Researcher: A methionine on one of the target's helices sits against several side chains of a nanobody loop. The target is a PH domain-containing protein from Bacillaceae: MQVTTQQIKQMLKEDEQLLATRRCSLLTYIFTFTPRPGVLAATTERLMFVGDYLIQPGELVETYDYTTIQKFRLKRGLFYPRFSLKVKGDQVQFKYLSDSQPQAFIELVNAQRKHVR

The starting nanobody, numbered sequentially rather than by an antibody scheme, is: QVQLQESGGGLVQAGGSLRLSCAASERLSSFAGMGWFRQGPGKEREFAAAILMDVRYTYYADSVKGRFTISRDNDKNTVYLQMNSLKPDDTAVYYCAAQKKRPSGTRYFLGGMNYWGQGTQVTVSS

Structure prediction before any mutation:
């Protein structure tokens, strides 16, 4: 079942606001052979991936405080376009199939990173 | 080295209530999530309830939804399972489980519990 924006909002802290979302598939060293579909969410505090679920949302959740992100950029090469996230000791990629303004999402997230120091 | 200690199990009549406690040897903020699993006689261990530490989210197996509530007390490094309207089918050993945070960020997934308690017996008589 696909996770919804309303379900993601219910997971946020009281003063945390959802700014933008992108549907994508999580590609990490654990999930390289079985990409996990879900939603990448930018909030006022962090970048957050919430996976699609079998029973209830929350079966897969990854969060990255903006202060821990070293680089967040778009990669477009010969393969699927993807968001590339570099954190200390790890690199996380999110494959997307349809996105009319992927650079706008990158710019929004990177602006939030500068805003929170 | 994480240690989880369950308590609060026992014998209760159908329709009754129990509260299980899981005391952790570390601050709850060091975990991505914690949960309760149970294993009834002759059955495989099954998921019951989970609480995520970095988001405001709890979720439950369909078999306990509406009757069980998971909560936490950060000052006591403890997670609770309030079990109401107990049925004989709830008879099981209840295990507390936890998933520790990674240094680079918080990753939670249900299959990623790496620390387990020894279990506490709950017996619901008819």
């Amino acid at each position: 079942m696909q996770v919804t924006t309303q379900q993601i909002k219910q997971m946020l802290k009281e003063d945390e606001q959802l700014l933008a979302t992108r549907r994508c598939s999580l590609l990490t060293y654990i999930f390289t052979f079985t990409p996990r579909p879900g939603v990448l969410a930018a909030t006022t505090e962090r970048l957050m991936f919430v996976g699609d679920y079998l029973i209830q949302p929350g079966e897969l959740v990854e969060t990255y405080d903006y202060t821990t992100i070293q680089k967040f950029r778009l990669k477009r090469g010969l393969f699927y376009p993807r968001f590339s996230l570099k954190v200390k000791g790890d690199q996380v990629q999110f494959k997307y199939l349809s996105d009319s303004q992927p650079q706008a999402f990158i710019e929004l997230v990177n602006a939030q990173r500068k805003h929170v120091r | 080295q994480v240690q989880l200690q369950e308590s609060g199990g026992g014998l209760v009549q159908a329709g009754g209530s129990l509260r299980l406690s899981c005391a952790a040897s570390e601050r709850l903020s060091s975990f991505a999530g914690m949960g309760w699993f149970r294993q009834g006689p002759g059955k495989e261990r099954e998921f019951a309830a989970a609480i995520l530490m970095d988001v405001r989210y709890t979720y439950y197996a369909d078999s306990v939804k509406g009757r069980f509530t998971i909560s936490r007390d950060n000052d006591k490094n403890t997670v609770y399972l309030q079990m109401n309207s107990l049925k004989p089918d709830d008879t099981a050993v209840y295990y507390c489980a936890a998933q520790k945070k990674r240094p680079s960020g918080t990753r939670y997934f249900l299959g990623g519990m790496n620390y387990w308690g020894q279990g506490t017996q709950v017996t619901v008589s008819s």

Modeller: Every structure and outcome here is a prediction, with no measured affinity behind it. The binder's CDR2 covers that methionine, Met11, while CDR3 forms backbone hydrogen bonds along the target's Glu59, Val61 and Thr63.

Researcher: The binder's Gly105 grazes the target's Thr63, and Arg107 forms a salt bridge with Glu62. Would G105T with R107K strengthen the grip?

Modeller: No, the predicted grip is far weaker, with no reliable pose. Lysine keeps the charge but may not reproduce arginine's reach, and threonine restricts a flexible backbone. Either could matter.

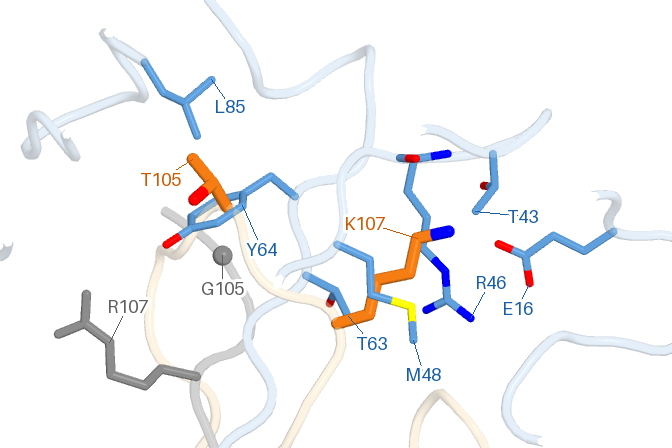
R107K and G105T overlaid on the earlier pose near the target's Thr63 and Tyr64, with old side chains gray, new ones orange and target residues blue. Throughout, dashed lines are the polar contacts of just the one model drawn; the text follows the consensus of the predictions, so the two can differ.

Researcher: Binder Val55 rests against the target's Met11 and Met48. Tyr57 contacts Met11, Pro57 and Gly58, hydrogen-bonding to the proline's backbone. Ser104 brushes the area around Asp90. Is V55I, Y57I and S104D an improvement?

Modeller: No, a large predicted step backward, with no dependable placement. Aspartate may repel the target's Asp90, though the isoleucines could also fit poorly.

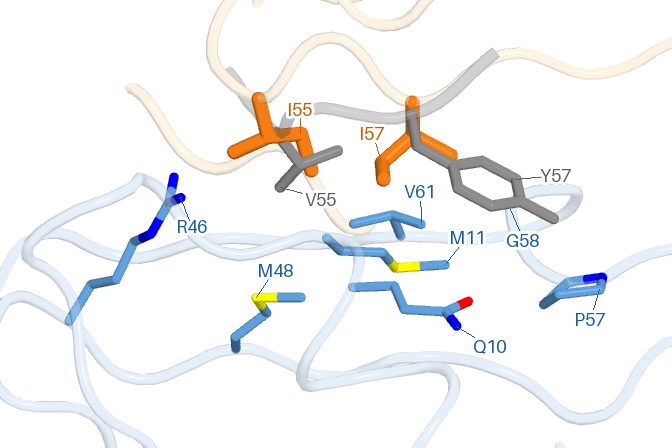
V55I and Y57I overlaid on the earlier pose, by the target's Met11, Met48 and Pro57.

Researcher: Binder Arg56 bonds backbone to backbone with the target's Met11 and lies against Leu12 and Lys13. Does R56V, with S104F and R107E at the sites near Asp90 and Glu62, improve or spoil binding?

Modeller: It is predicted to spoil it badly, and the pose becomes uncertain. Glutamate facing the target's Glu62 plausibly turns attraction into repulsion, but no swap is isolated.

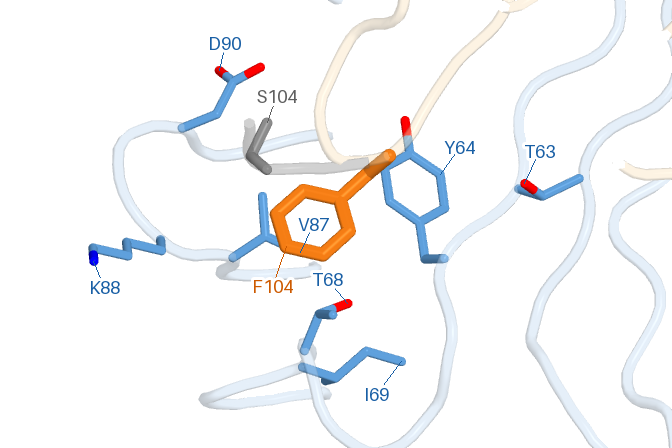
S104F overlaid on the earlier pose, near the target's Val87, Lys88 and Asp90.

Researcher: Does R56N, beside the target's Met11, do anything when paired with K100E, where the binder has no steady contact?

Modeller: Yes, predicted binding weakens. Asn56 keeps the backbone bond but loses Leu12 and Lys13, probably because it is shorter. Glu100 makes no lasting contact. Elsewhere, the binder's Phe109 gains the target's Phe31, and Arg102 leaves Tyr29.

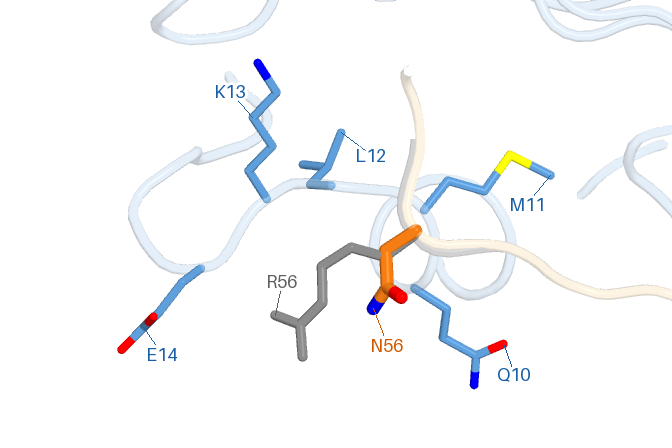
R56N beside the target's Met11, Leu12 and Lys13.

Researcher: Binder Tyr57 covers the target's Met11 and Pro57, and Thr106 pairs its backbone with Thr63. Where does Y57Q with T106H stand?

Modeller: Far behind the best design so far in the predictions, without a trustworthy pose. Losing one ring or introducing another beside the paired backbone could be responsible.

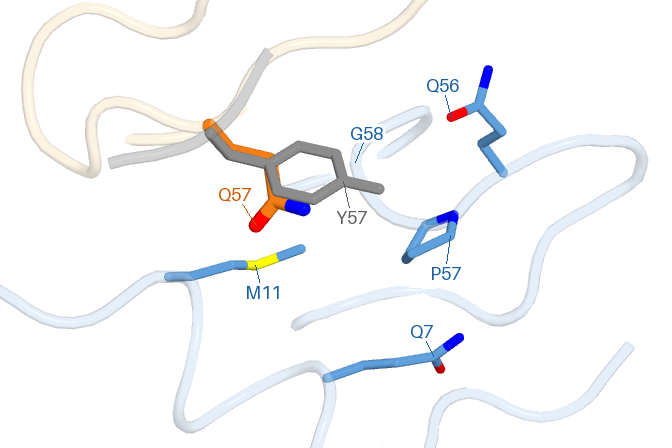
Y57Q overlaid on the earlier pose, near the target's Met11, Pro57 and Gly58.

Researcher: Binder Phe109 contacts the target's Leu60. Is F109W, with S104D near Asp90 and T106I opposite Thr63, an improvement or a regression?

Modeller: A large predicted regression, with no convincing pose. Aspartate again approaches an acid, although the added bulk elsewhere may also hurt.

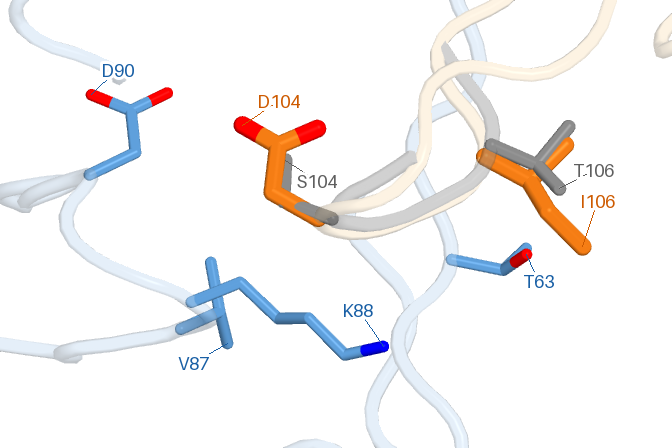
S104D and T106I near the target's Thr63, Lys88 and Asp90.

Researcher: Binder Tyr108 touches the target's Gly58 and pairs its backbone with Val61. Would Y108F, plus R56Q beside Met11, strengthen the grip?

Modeller: No, the modelled grip is much weaker and the placement unreliable. Both residues hydrogen-bond through backbone atoms that the swaps retain, so the contacts offer little explanation.

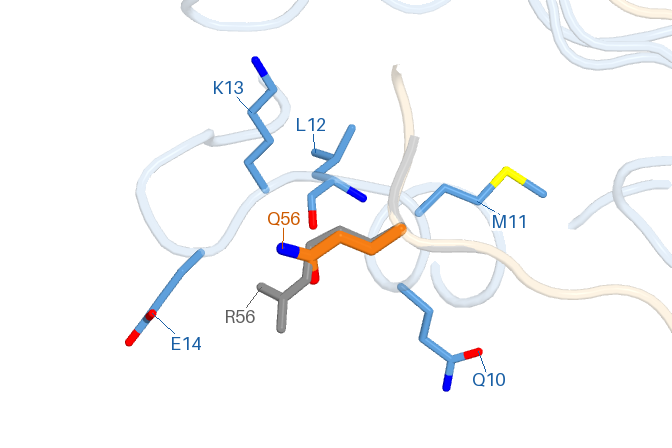
R56Q beside the target's Met11, Leu12 and Lys13.

Researcher: Binder Tyr59 lies against the target's Gln56 and Gly58, Gly105 grazes Thr63, and Phe109 meets Leu60. Is Y59F, G105F and F109L an improvement?

Modeller: Yes, a predicted improvement, and it becomes the best design so far. Phe105 nestles among the target's Glu62, Tyr64, Val87, Asp90 and Val92. Phe59 keeps Gln56, and Leu109 keeps Leu60. The binder's Ser104 and Leu110 gain packing against Asp90 and Glu59 respectively, while Arg102 leaves Tyr29. Covering a partly hydrophobic patch that glycine leaves empty is the likeliest benefit, though the swaps come together.

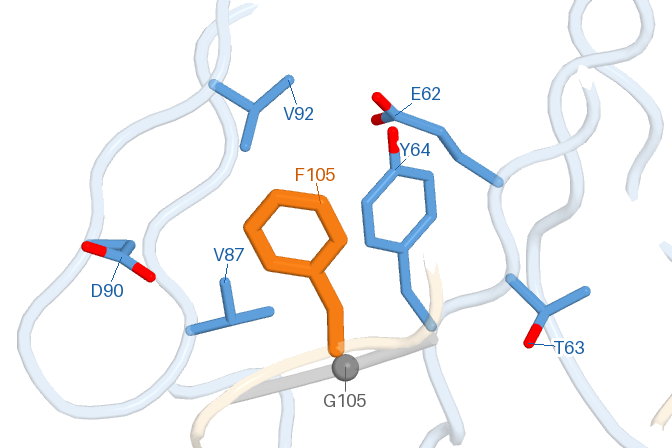
G105F among the target's Glu62, Tyr64, Val87, Asp90 and Val92.

Researcher: With the binder's Phe105 in that patch and Tyr57 bonded to the target's Pro57, does Y57F with F105S improve or spoil binding?

Modeller: It is predicted to spoil it severely, leaving no settled pose. Serine presumably uncovers the patch, and phenylalanine lacks tyrosine's hydrogen-bonding hydroxyl.

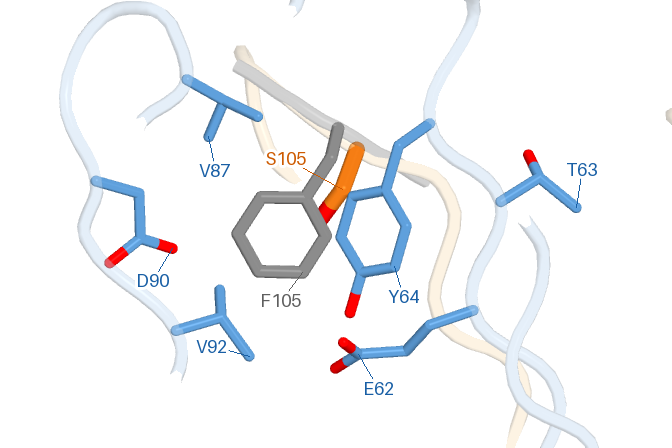
F105S near the target's Tyr64, Val87 and Val92.

Researcher: Binder Tyr57 sits against the target's Met11 and Pro57, and Phe59 against Gln56. Does Y57H with F59W do anything?

Modeller: Yes, it greatly weakens predicted binding, and the pose is uncertain. Tryptophan may crowd this loop, or histidine may suit it poorly.

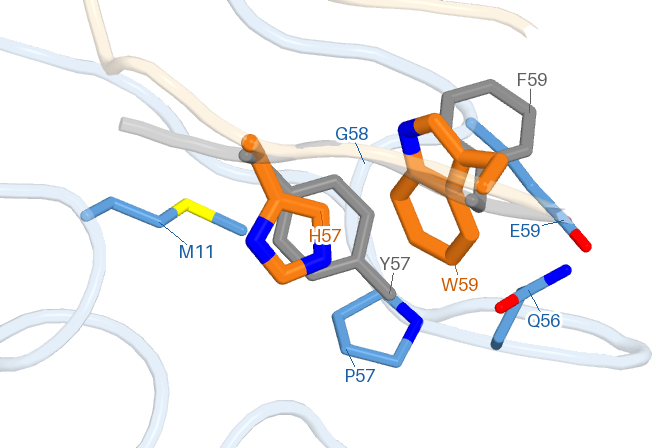
Y57H and F59W overlaid on the earlier pose, near the target's Met11, Gln56 and Pro57.

Researcher: Binder Pro103 only skims the target's Lys88. Where does P103K stand, combined with Y57G over Met11 and T106N opposite Thr63?

Modeller: About level in the predictions, so it is not carried forward. Gly57 has no steady contact, Lys103 still skims Lys88, and Asn106 keeps the backbone pairing. The binder's Phe59 gains the target's Pro57, perhaps compensating, while Ser104 loses Val87. Tyr57 appears dispensable in this combination.

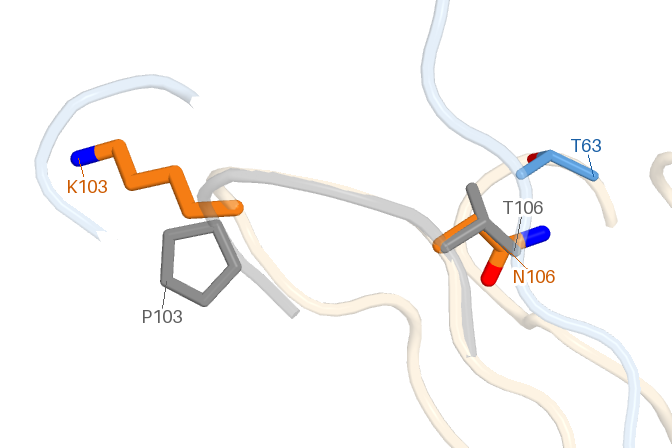
T106N and P103K, with the target's Thr63.

Researcher: Binder Arg56 and Tyr57 both contact the target's Met11, and Phe105 lies against Tyr64 and Val92. Is R56N, Y57K and F105G an improvement or a regression?

Modeller: A predicted regression. Asn56 keeps Met11 and bonds to the backbone of the target's Gln10, but loses Leu12 and Lys13. Lys57 bonds to Gln56 and the Pro57 backbone, while the binder's Tyr60 loses its Gln56 bond. Gly105 merely grazes Thr63. The new polar contacts seemingly cannot repay the lost packing.

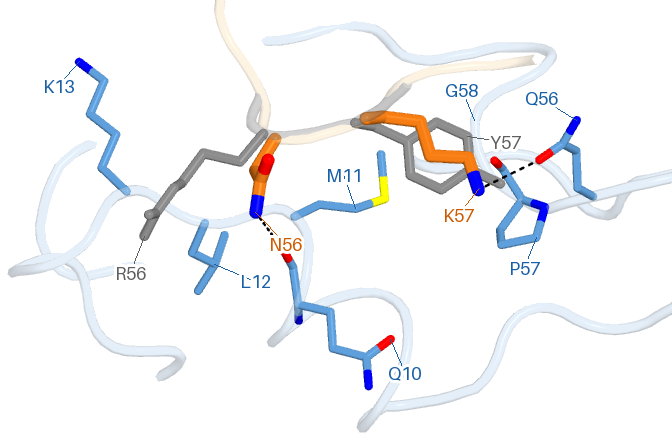
R56N and Y57K near the target's Gln10, Met11, Gln56 and Pro57.

Researcher: Would P103K, near the target's Lys88, strengthen the grip alongside T106L, at the backbone pairing with Thr63?

Modeller: No, the predicted grip is far weaker, with no credible pose. Lys103 is tolerated alongside Gly57 and Asn106, so suspicion falls on leucine. Position 106 may prefer small polar side chains, since histidine and isoleucine also accompany large losses.

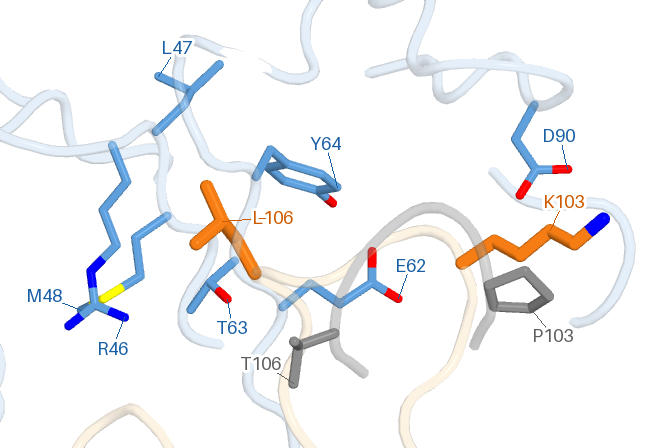
T106L and P103K overlaid on the earlier pose, near the target's Arg46, Thr63 and Asp90.

Researcher: Binder Phe59 rests on the target's Gln56, and Pro103 skims Lys88. Is F59R with P103Y an improvement?

Modeller: Yes, a predicted improvement, making it the best design so far. Arg59 keeps Gln56, and Tyr103 only brushes Asp90. The binder's Ser104 gains a hydrogen bond to the target's Val87 backbone and bonds through its own backbone to Asp90. It loses packing on Asp90, and Arg102 loses its salt bridge there. Removing proline may let the loop settle differently, but arginine could contribute too.

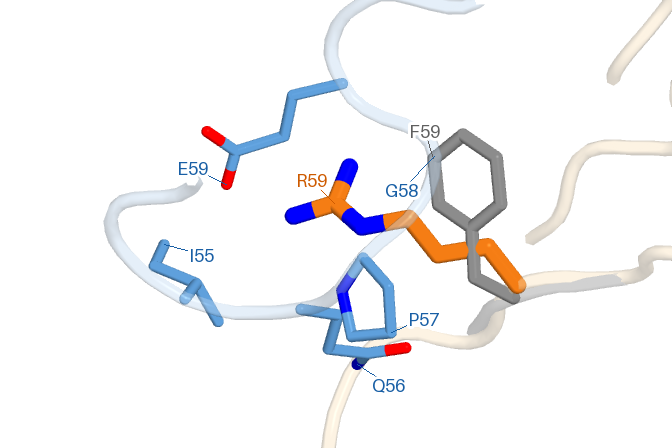
F59R beside the target's Gln56, Pro57 and Gly58.

Researcher: Binder Tyr103 brushes the target's Asp90, Tyr108 pairs with Val61, and Leu109 touches Leu60. Does Y103P, Y108F and L109F improve or spoil binding?

Modeller: It is predicted to spoil it. Pro103 skims Lys88, Phe108 keeps the pairing, and Phe109 adds Phe31 to Leu60. The binder's Arg102 regains its salt bridge and Arg107 reaches Ile30, but Ser104 loses both new hydrogen bonds and Leu110 its packing on Glu59. That supports the idea that proline holds the loop less favorably, without isolating it.

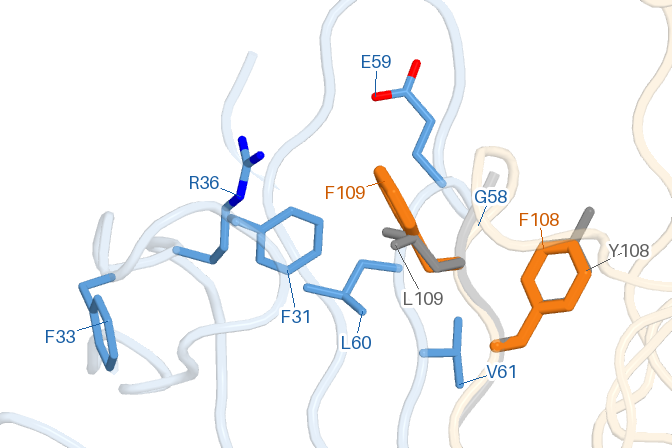
L109F and Y108F near the target's Phe31, Leu60 and Val61.

Researcher: Binder Val55 contacts the target's Met11, Met48 and Val61, Phe105 lies against Tyr64 and Val92, and Arg107 pairs with Glu62. Does V55W, F105W and R107I do anything?

Modeller: Yes, predicted binding weakens sharply, with no reliable placement. Either tryptophan may overfill its site, and isoleucine cannot form the salt bridge.

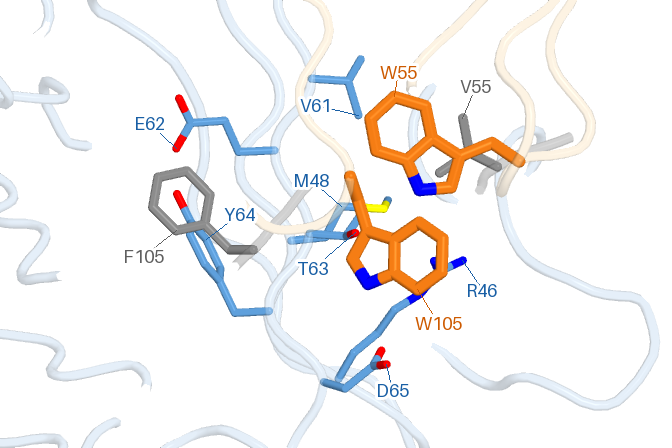
V55W and F105W overlaid on the earlier pose, near the target's Met48, Val61 and Tyr64.

Researcher: Which design comes out best overall?

Modeller: The candidate carrying Y59R, P103Y, G105F and F109L relative to the start. It is predicted to bind far better, with a confidently modelled interface: QVQLQESGGGLVQAGGSLRLSCAASERLSSFAGMGWFRQGPGKEREFAAAILMDVRYTRYADSVKGRFTISRDNDKNTVYLQMNSLKPDDTAVYYCAAQKKRYSFTRYLLGGMNYWGQGTQVTVSS

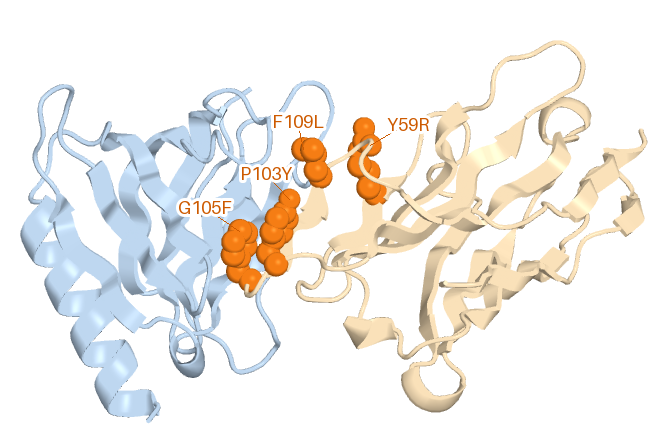
The final complex, with the target pale blue, the binder pale orange and the changed side chains as orange spheres.

Researcher: What does this target want from a binder?

Modeller: The predictions favor a CDR3 whose residues 106, 108 and 110 pair with the backbone of the target's Thr63, Val61 and Glu59. Around that pairing, they favor phenylalanine at binder position 105 against Tyr64 and Val92, serine at 104 bonding to Val87 and Asp90, arginine at 107 for Glu62, and leucine at 109 against Leu60. Position 106 seems to suit small polar residues, and 103 may do better without proline.

In CDR2, they favor compact Val55 against the target's Met11 and Met48, and long Arg56 along Leu12 and Lys13. Arginine at 59 suits Gln56, and Tyr57 fits well, though it is not always needed.

They disfavor acids facing the target's Glu62 or Asp90, larger side chains at binder position 106, shrinking Phe105, and tryptophan at the contact positions tried. Because every candidate combines swaps, each single-position preference remains an inference.